# Mutating a nanobody against a Helicobacter HP0268 domain-containing protein

Our target was an HP0268 domain-containing protein from Helicobacter, or possibly a single domain of it. The site was a patch of strands and the loops beside them.

Target sequence: MDFKLAKSTSQSAETTITLKEIQESVKDQEKFFYFSNENNHKDLLKIVEQFNKSGRSAYLREAKFGLDEKEYIYELHII

Starting nanobody: QVQLQESGGGLVQAGGSLRLSCAASGHSFIRRIMGWFRQAPGKEREFVGAIFVNIARASYADSVKDRFTISRDNAKNTVYLEMNNLKPEDTAVYYCAAASIGSGNFVNPENIDYWGQGTQVTVSS

The predicted pose of the binder on its target:
């Protein structure tokens, strides 16, 4: 399953990351990832659940900063 | 503790340009939502624009969308407001603002965690 990373602009190239790539990037370090609102919220929560199962704290938050309520991004914070 | 210091305000003729700066202190600049509000005499403080600092993604009020640009310089912990084609209606005190993710939508001033002291922008006709 590929997760869409947040973009700087609507014209930016779309990039994706897999759960395996997230896990390999994090290792034992605190990390933050930013995801597009085009991802399914429940699918992003599964990433949180996977880290919790491994004994790690992880949090999913929404960043809203625009007049259009559909314009937000997700923050995944892994401790 | 976050401290915000605005600069760059002044008097400018209609059609002119100004660049405001907001230097931020404290931790985690890269993880903040930062932006600008303005307040004209006798009016409520209103949203101008915001930037999520990490990826430099910006959003703007409709009235300024094609004239103003928000950017940031991570090395200087600074956010900028580039104002072009200024109009007398843009005359206001401009406030830098900062909030954490999760504080609610940045466009609502009640969700702002930290405010700057403000810088006056006056646009003459």
């Amino acid at each position: 399953m590929d997760f869409k990373l947040a973009k700087s602009t609507s014209q930016s190239a779309e990039t994706t990351i897999t759960l395996k790539e997230i896990q390999e990037s994090v290792k034992d370090q605190e990390k933050f990832f930013y995801f597009s609102n085009e991802n399914n919220h429940k699918d992003l929560l599964k990433i949180v659940e996977q880290f919790n199962k491994s004994g790690r704290s992880a949090y999913l938050r929404e960043a809203k900063f625009g007049l259009d309520e559909k314009e937000y991004i997700y923050e995944l914070h892994i401790i | 503790q976050v401290q915000l210091q605005e600069s760059g305000g002044g008097l400018v003729q209609a059609g002119g340009s100004l660049r405001l700066s907001c230097a931020a202190s404290g931790h985690s600049f890269i993880r903040r939502i930062m932006g600008w509000f303005r307040q004209a005499p006798g009016k409520e403080r209103e949203f101008v624009g915001a930037i999520f600092v990490n990826i430099a993604r910006a959003s703007y009020a409709d009235s300024v969308k094609d004239r103003f640009t928000i950017s940031r310089d991570n090395a200087k912990n600074t956010v900028y407001l580039e104002m072009n084609n200024l109009k007398p209606e843009d005359t206001a005190v401009y406030y830098c603002a900062a909030a954490s993710i999760g504080s609610g939508n940045f466009v609502n001033p009640e969700n702002i965690d930290y405010w700057g002291q403000g810088t006056q922008v006056t646009v003459s006709s």

Everything I say about structures and binding comes from computed predictions, with nothing measured. Residues are numbered sequentially along each chain, without an antibody numbering scheme.

At the start, the binder's CDR2 lay against target Tyr34, Phe65 and Ile73 and reached the loop around Lys7. Its CDR3 followed the target from Arg61 to Leu67. A script chose the mutations, and each variant was compared with the best design so far, which I'll call the reference.

## N105P

Predicted binding after N105P was far weaker. In CDR3, Asn105 had hydrogen-bonded to the backbone of target Phe65 and Gly66. Proline, which has no donor, kept only the packing against target Lys64. Binder Phe52 also lost contact with target Phe65, so the cost may have depended on the surrounding interface.

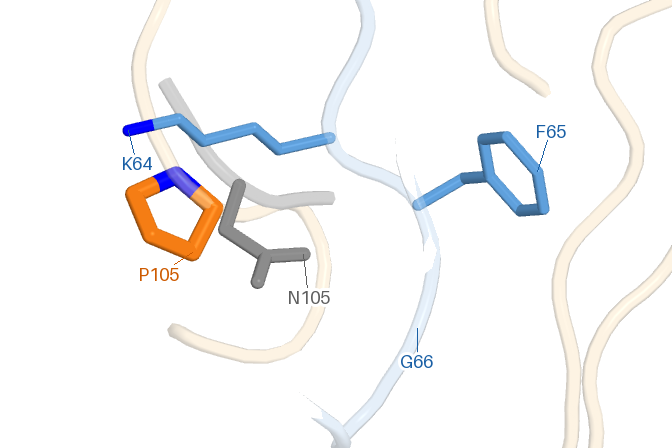
N105P beside target Lys64, Phe65 and Gly66, with the old side chain gray, the new one orange and the target blue. The close-ups each come from a single predicted structure, whose polar contacts are dashed; the text goes by what most predictions agree on, which may be fewer bonds.

## V107T

For V107T, the prediction was roughly flat binding. Threonine is shaped much like valine, and this CDR3 residue still rested on target Gly66 and Leu67. Binder Asn105 lost its bond to target Phe65 at little apparent cost. The starting design remained the reference.

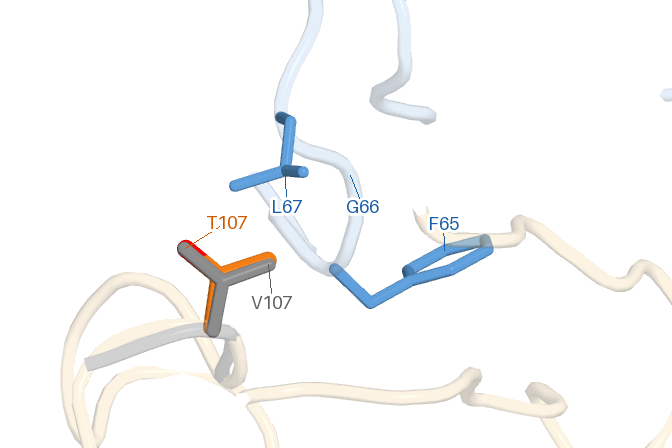
V107T with target Phe65, Gly66 and Leu67.

## A58T

With A58T applied, modelled binding was about maintained. This CDR2 alanine had only grazed target Phe65, and threonine merely brushed target Ser8 and Phe65. The mutation was not kept.

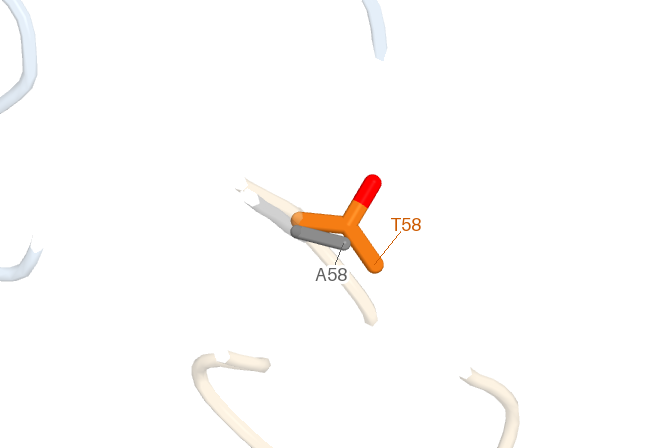
A58T, with no target residue near enough to draw.

## F52I

Given F52I, the variant was expected to surpass the reference in binding, and it became the new reference. In CDR2, isoleucine kept the ring's contacts with target Phe65 and Ile73 but left Tyr34, which binder Ile55 picked up. Binder Ser59 gained a hydrogen bond to the backbone of target Phe65 and contact with Glu71.

The smaller hydrophobe may have let CDR2 settle better, outweighing lost packing on target Ala6 and Ser8 and the lost bond from binder Asn105 to target Phe65.

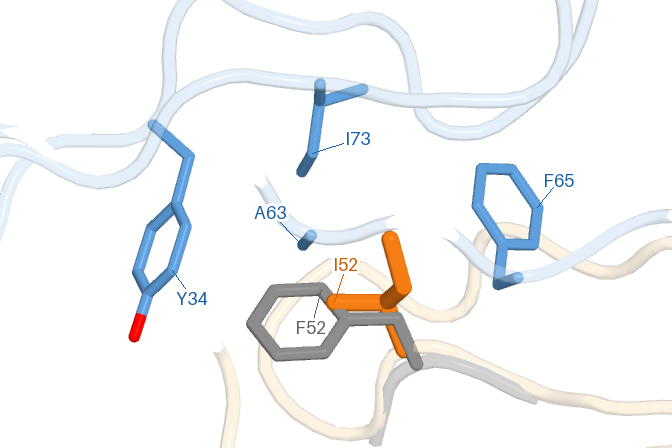
F52I among target Tyr34, Ala63, Phe65 and Ile73.

## S59I

Computed binding after S59I was far weaker. Isoleucine lay against target Phe65 and Gly66 but gave up serine's hydrogen bond and its contact with target Glu71. The binder's framework Phe47 also came off target Leu67. This CDR2 position seemed to suit something small and polar.

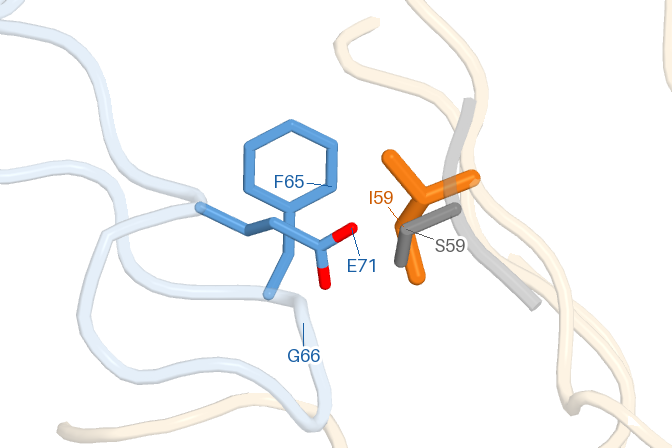
S59I with target Phe65, Gly66 and Glu71.

## S59P

For S59P, predicted binding was sharply down. Proline likewise touched target Phe65 and Gly66 while losing the hydrogen bond and the Glu71 contact. New packing by the binder's CDR3 did not compensate, again suggesting that the hydroxyl mattered.

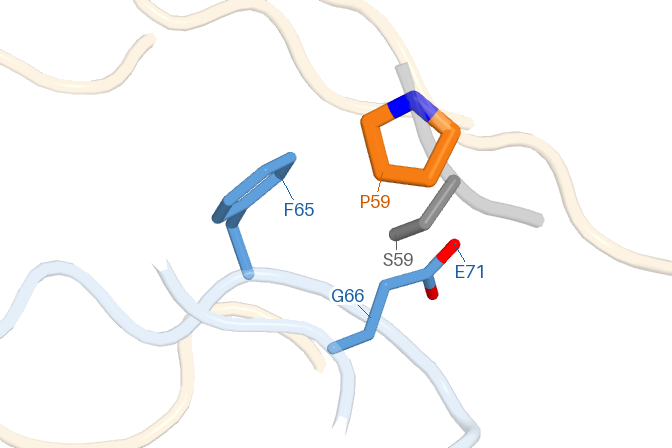
S59P with target Phe65, Gly66 and Glu71.

## I52T

With I52T applied, modelled binding was reduced. Threonine still reached target Phe65 and Ile73, and contacts were gained elsewhere, so the contacts alone did not explain the result. A hydroxyl may have been costly to bury between those nonpolar side chains.

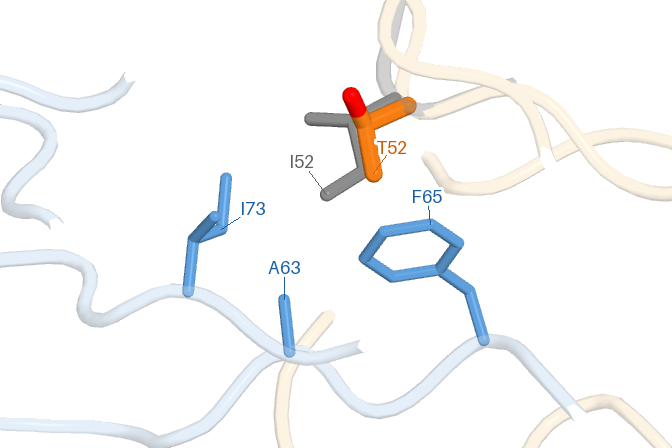
I52T near target Ala63, Phe65 and Ile73.

## A58T with Ile52 present

Given A58T, the variant was expected to outdo the reference in binding, and it was carried forward. Where alanine had skimmed target Phe65, threonine hydrogen-bonded to target Thr9 through both backbone and side chain. Binder Ala56 paired its backbone with that same residue, while binder Ile55 released target Ser8. Binder Ser59 switched its hydrogen bond from target Phe65 to Glu71.

Remember that this mutation had made little difference earlier. F52I had presumably positioned CDR2 to make use of it.

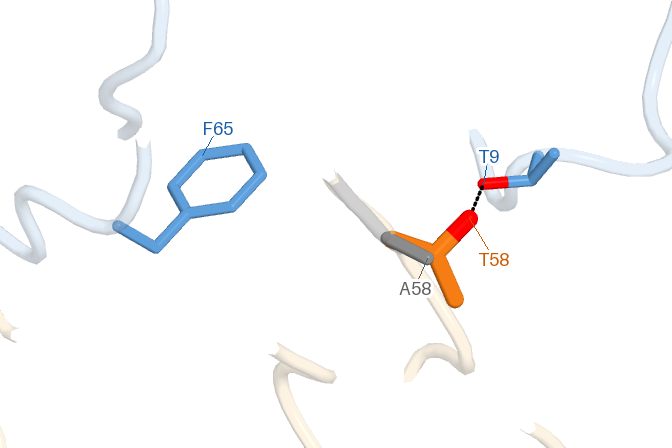
A58T with target Thr9 and Phe65.

## F106R

Predicted binding after F106R was much weaker. In CDR3, Phe106 had paired backbone to backbone with target Lys64, which arginine hardly reached. The bonds from CDR2 to target Thr9 disappeared too. A positive charge near that lysine may have unsettled the whole pose.

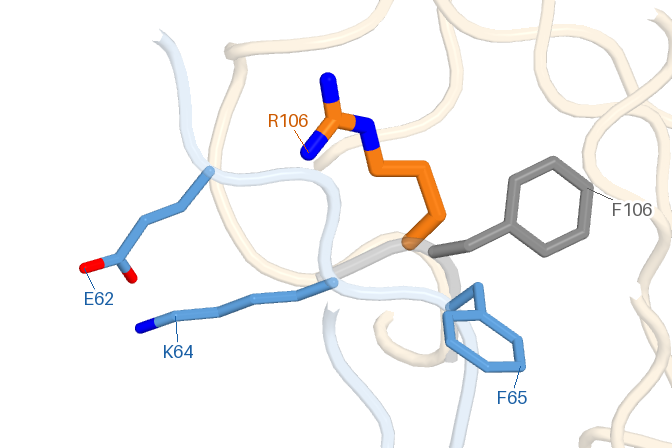
F106R near target Glu62, Lys64 and Phe65.

## T58N

For T58N, the computed call was essentially flat binding. Asparagine kept the backbone bond to target Thr9 and replaced the side-chain bond with packing. The hydroxyl therefore looked dispensable, although gains elsewhere, including a salt bridge from binder Arg31 to target Glu30, may have compensated. The reference kept Thr58.

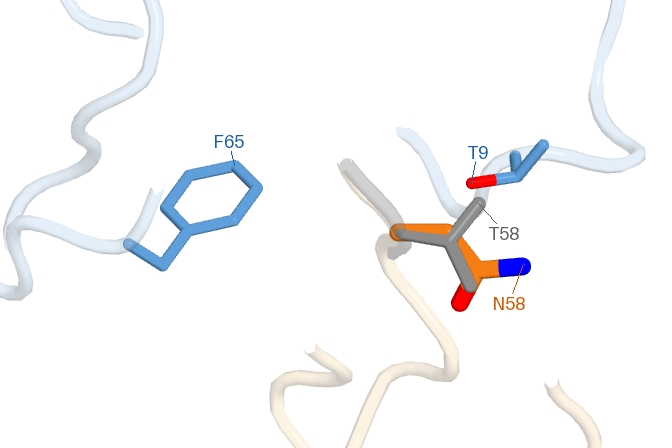
T58N with target Thr9 and Phe65.

## R31I, N54A and N105R

With R31I, N54A and N105R applied, predicted binding held about level, and the reference stayed. In CDR1, position 31 lost target Phe32, but binder Arg32 took over that contact and formed a salt bridge with target Glu75. Binder Ala54 still touched target Tyr34, and binder Arg105 bonded to the backbone of target Gly66 and Leu67. CDR2 lost its backbone bonds to target Thr9, so gains and losses may have cancelled.

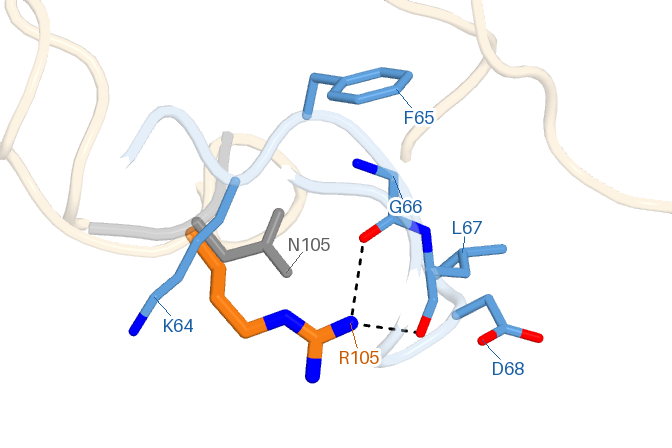
N105R beside target Lys64, Phe65, Gly66, Leu67 and Asp68.

## I55L

Given I55L, the variant was expected to fall short of the reference in binding. This CDR2 residue left target Tyr34 for Ala6 and Lys7, and its backbone bonded to target Ser8. Leucine branches farther from the backbone than isoleucine and perhaps fitted the aromatic ring less well.

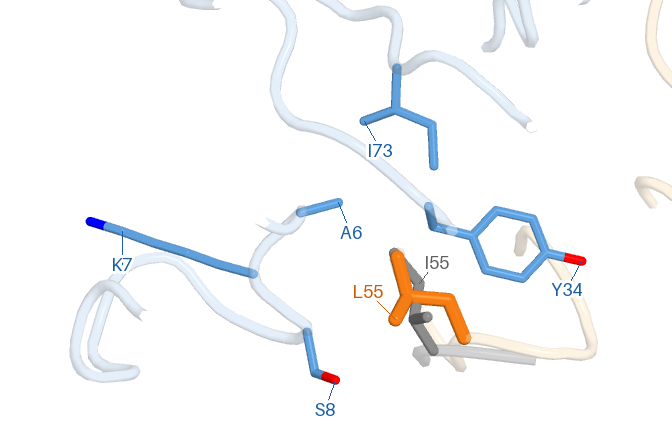
I55L among target Ala6, Lys7, Ser8, Tyr34 and Ile73.

## N105S

Modelled binding after N105S was about the same, and the mutation was not adopted. Serine stayed against target Lys64 but lacked asparagine's hydrogen bond to target Gly66. In this reference, that bond apparently contributed little.

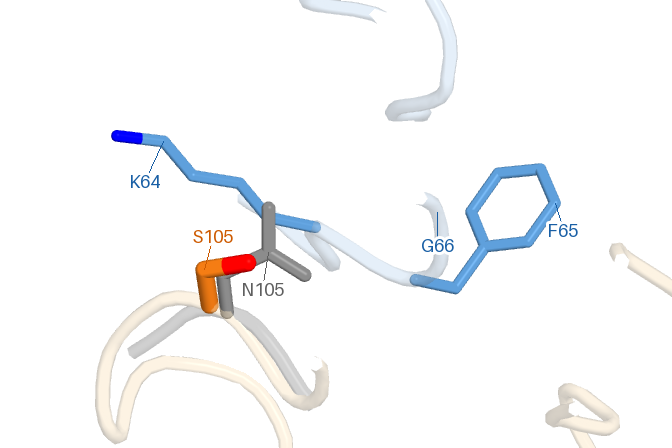
N105S with target Lys64, Phe65 and Gly66.

## I52A

For I52A, predicted binding was steeply down. Alanine touched target Phe65 but no longer reached Ile73. Binder Ile33 came away from target Ala63, and CDR2 lost its backbone bonds to target Thr9. A methyl group was probably too small to support the packing here.

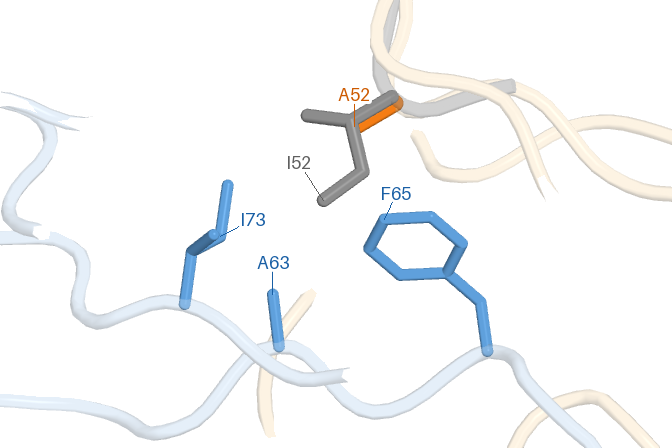
I52A near target Ala63, Phe65 and Ile73.

## G102N

With G102N applied, computed binding was reduced. In CDR3, glycine had made a backbone hydrogen bond with target Glu62, whereas asparagine leaned on target Arg61. Backbone bonds to target Thr9 were also lost. Having no side chain may have let glycine approach the strand closely enough to pair.

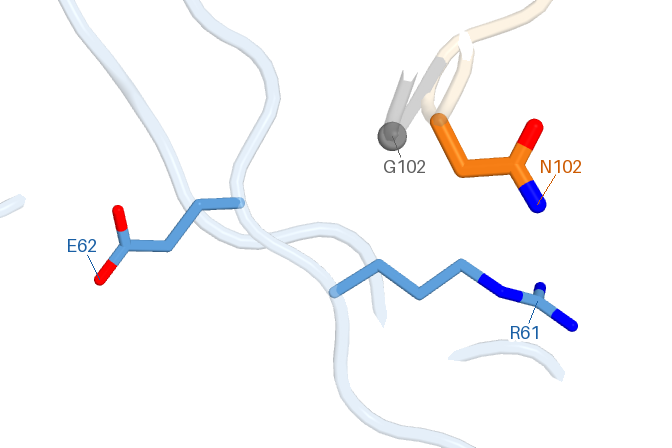
G102N with target Arg61 and Glu62.

## I52N, T58A and D113Q

Given I52N, T58A and D113Q, binding was expected to fall far below the reference. Binder Asn52 lost target Ile73, and binder Ala58 lost target Thr9. Position 113 in CDR3 had no stable target contact before or after. The CDR2 mutations were the likelier causes, though this variant could not separate their effects.

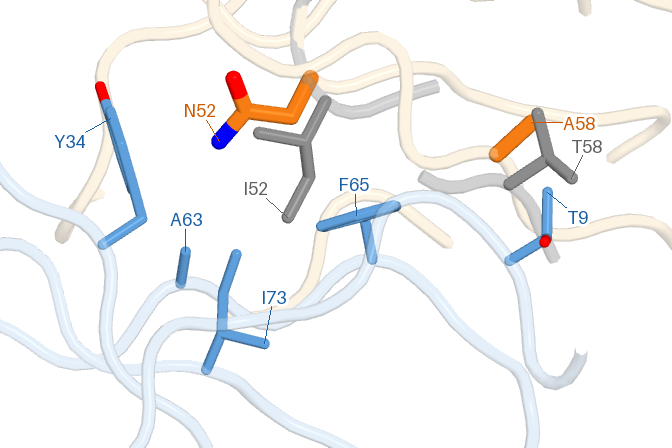
I52N and T58A with target Thr9, Tyr34, Ala63, Phe65 and Ile73.

## I52P

Predicted binding after I52P was far weaker. Proline retained target Phe65 and Ile73, but binder Ile55 left target Tyr34, and binder Ala56 and Arg57 lost their bonds to target Thr9 and Lys7, respectively. Proline's constrained backbone may have distorted CDR2.

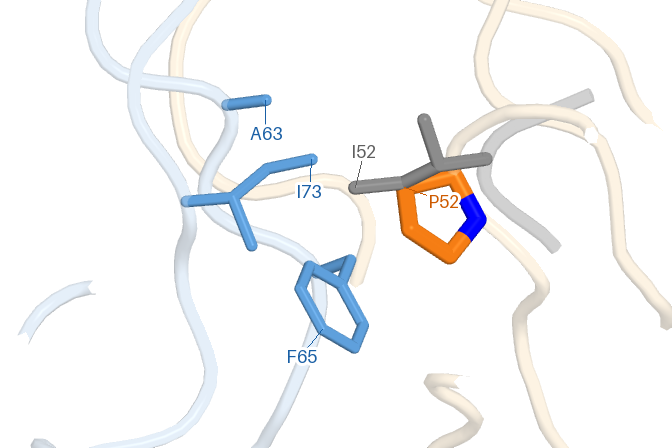
I52P near target Ala63, Phe65 and Ile73.

## N54V, A56D and N105P

For N54V, A56D and N105P together, predicted binding was up, and this became the reference. Binder Val54 still rested on target Tyr34, and binder Asp56 kept the backbone pairing with target Thr9. Binder Pro105 stayed on target Lys64 without the bond to Gly66, while binder Ile33 lost target Phe65.

These contacts did not explain the gain. Valine may have suited the tyrosine ring, but no single mutation could be credited. Notice that N105P, so costly alone in the starting design, was accommodated in this setting.

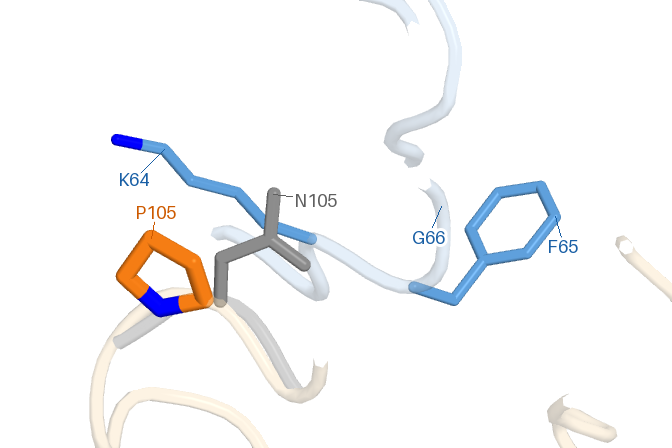
N105P with target Lys64, Phe65 and Gly66.

## F106Q

With F106Q applied, modelled binding was reduced. Glutamine preserved the backbone bond with target Lys64, but binder Ala50 lost contact with target Phe65. The phenylalanine ring may have helped organize the nearby packing in a way that neither glutamine nor arginine could.

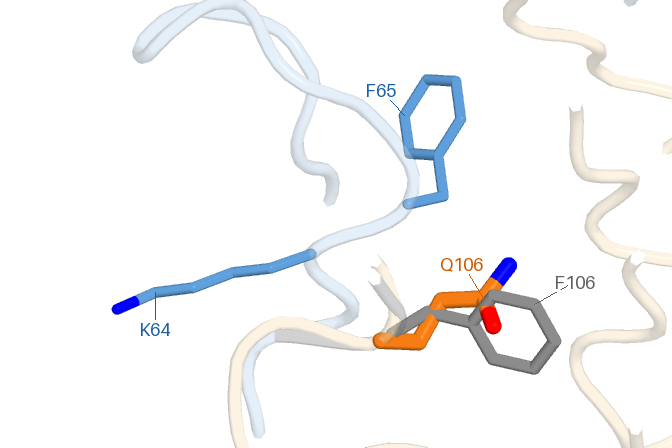
F106Q with target Lys64 and Phe65.

## F52I, N54V, A56D, A58T and N105P together

The best design carried these five mutations. Its predicted binding was far better than that of the starting nanobody, and its interface was modelled with confidence.

Final sequence: QVQLQESGGGLVQAGGSLRLSCAASGHSFIRRIMGWFRQAPGKEREFVGAIIVVIDRTSYADSVKDRFTISRDNAKNTVYLEMNNLKPEDTAVYYCAAASIGSGPFVNPENIDYWGQGTQVTVSS

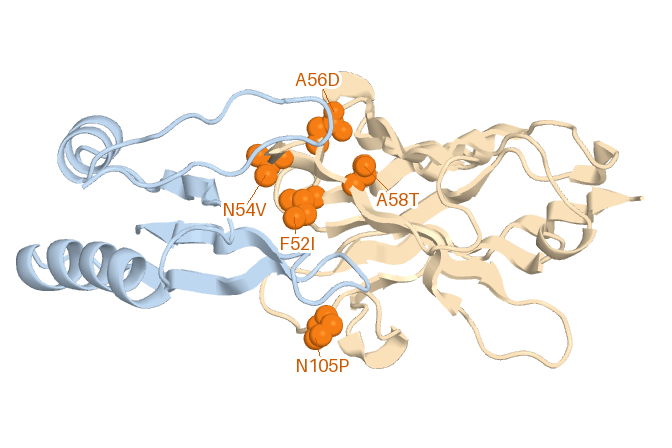
The final complex, with the target pale blue, the binder pale orange and the side chains that differ from the start as orange spheres.

So what did this target want from a binder? The predictions favored a hydrophobic center over target Phe65, Ile73 and Tyr34. On the binder, that meant isoleucine at 52, which did better than larger, smaller, more polar or more rigid replacements, and isoleucine over leucine at 55.

Around that center, they favored backbone hydrogen bonds, from binder positions 56 and 58 to target Thr9 and from binder Gly102 and Phe106 to target Glu62 and Lys64. The preferred binder residues were threonine or asparagine at 58, a small polar serine at 59, glycine at 102 and an aromatic ring at 106. Position 107 accepted valine or threonine.

The predictions argued against proline at binder positions 52 and 59, nonpolar bulk at 59, and polar or charged side chains at 106. At 58 and 105, the outcome depended on the rest of the binder, so a mutation set aside there was worth revisiting once other residues had changed.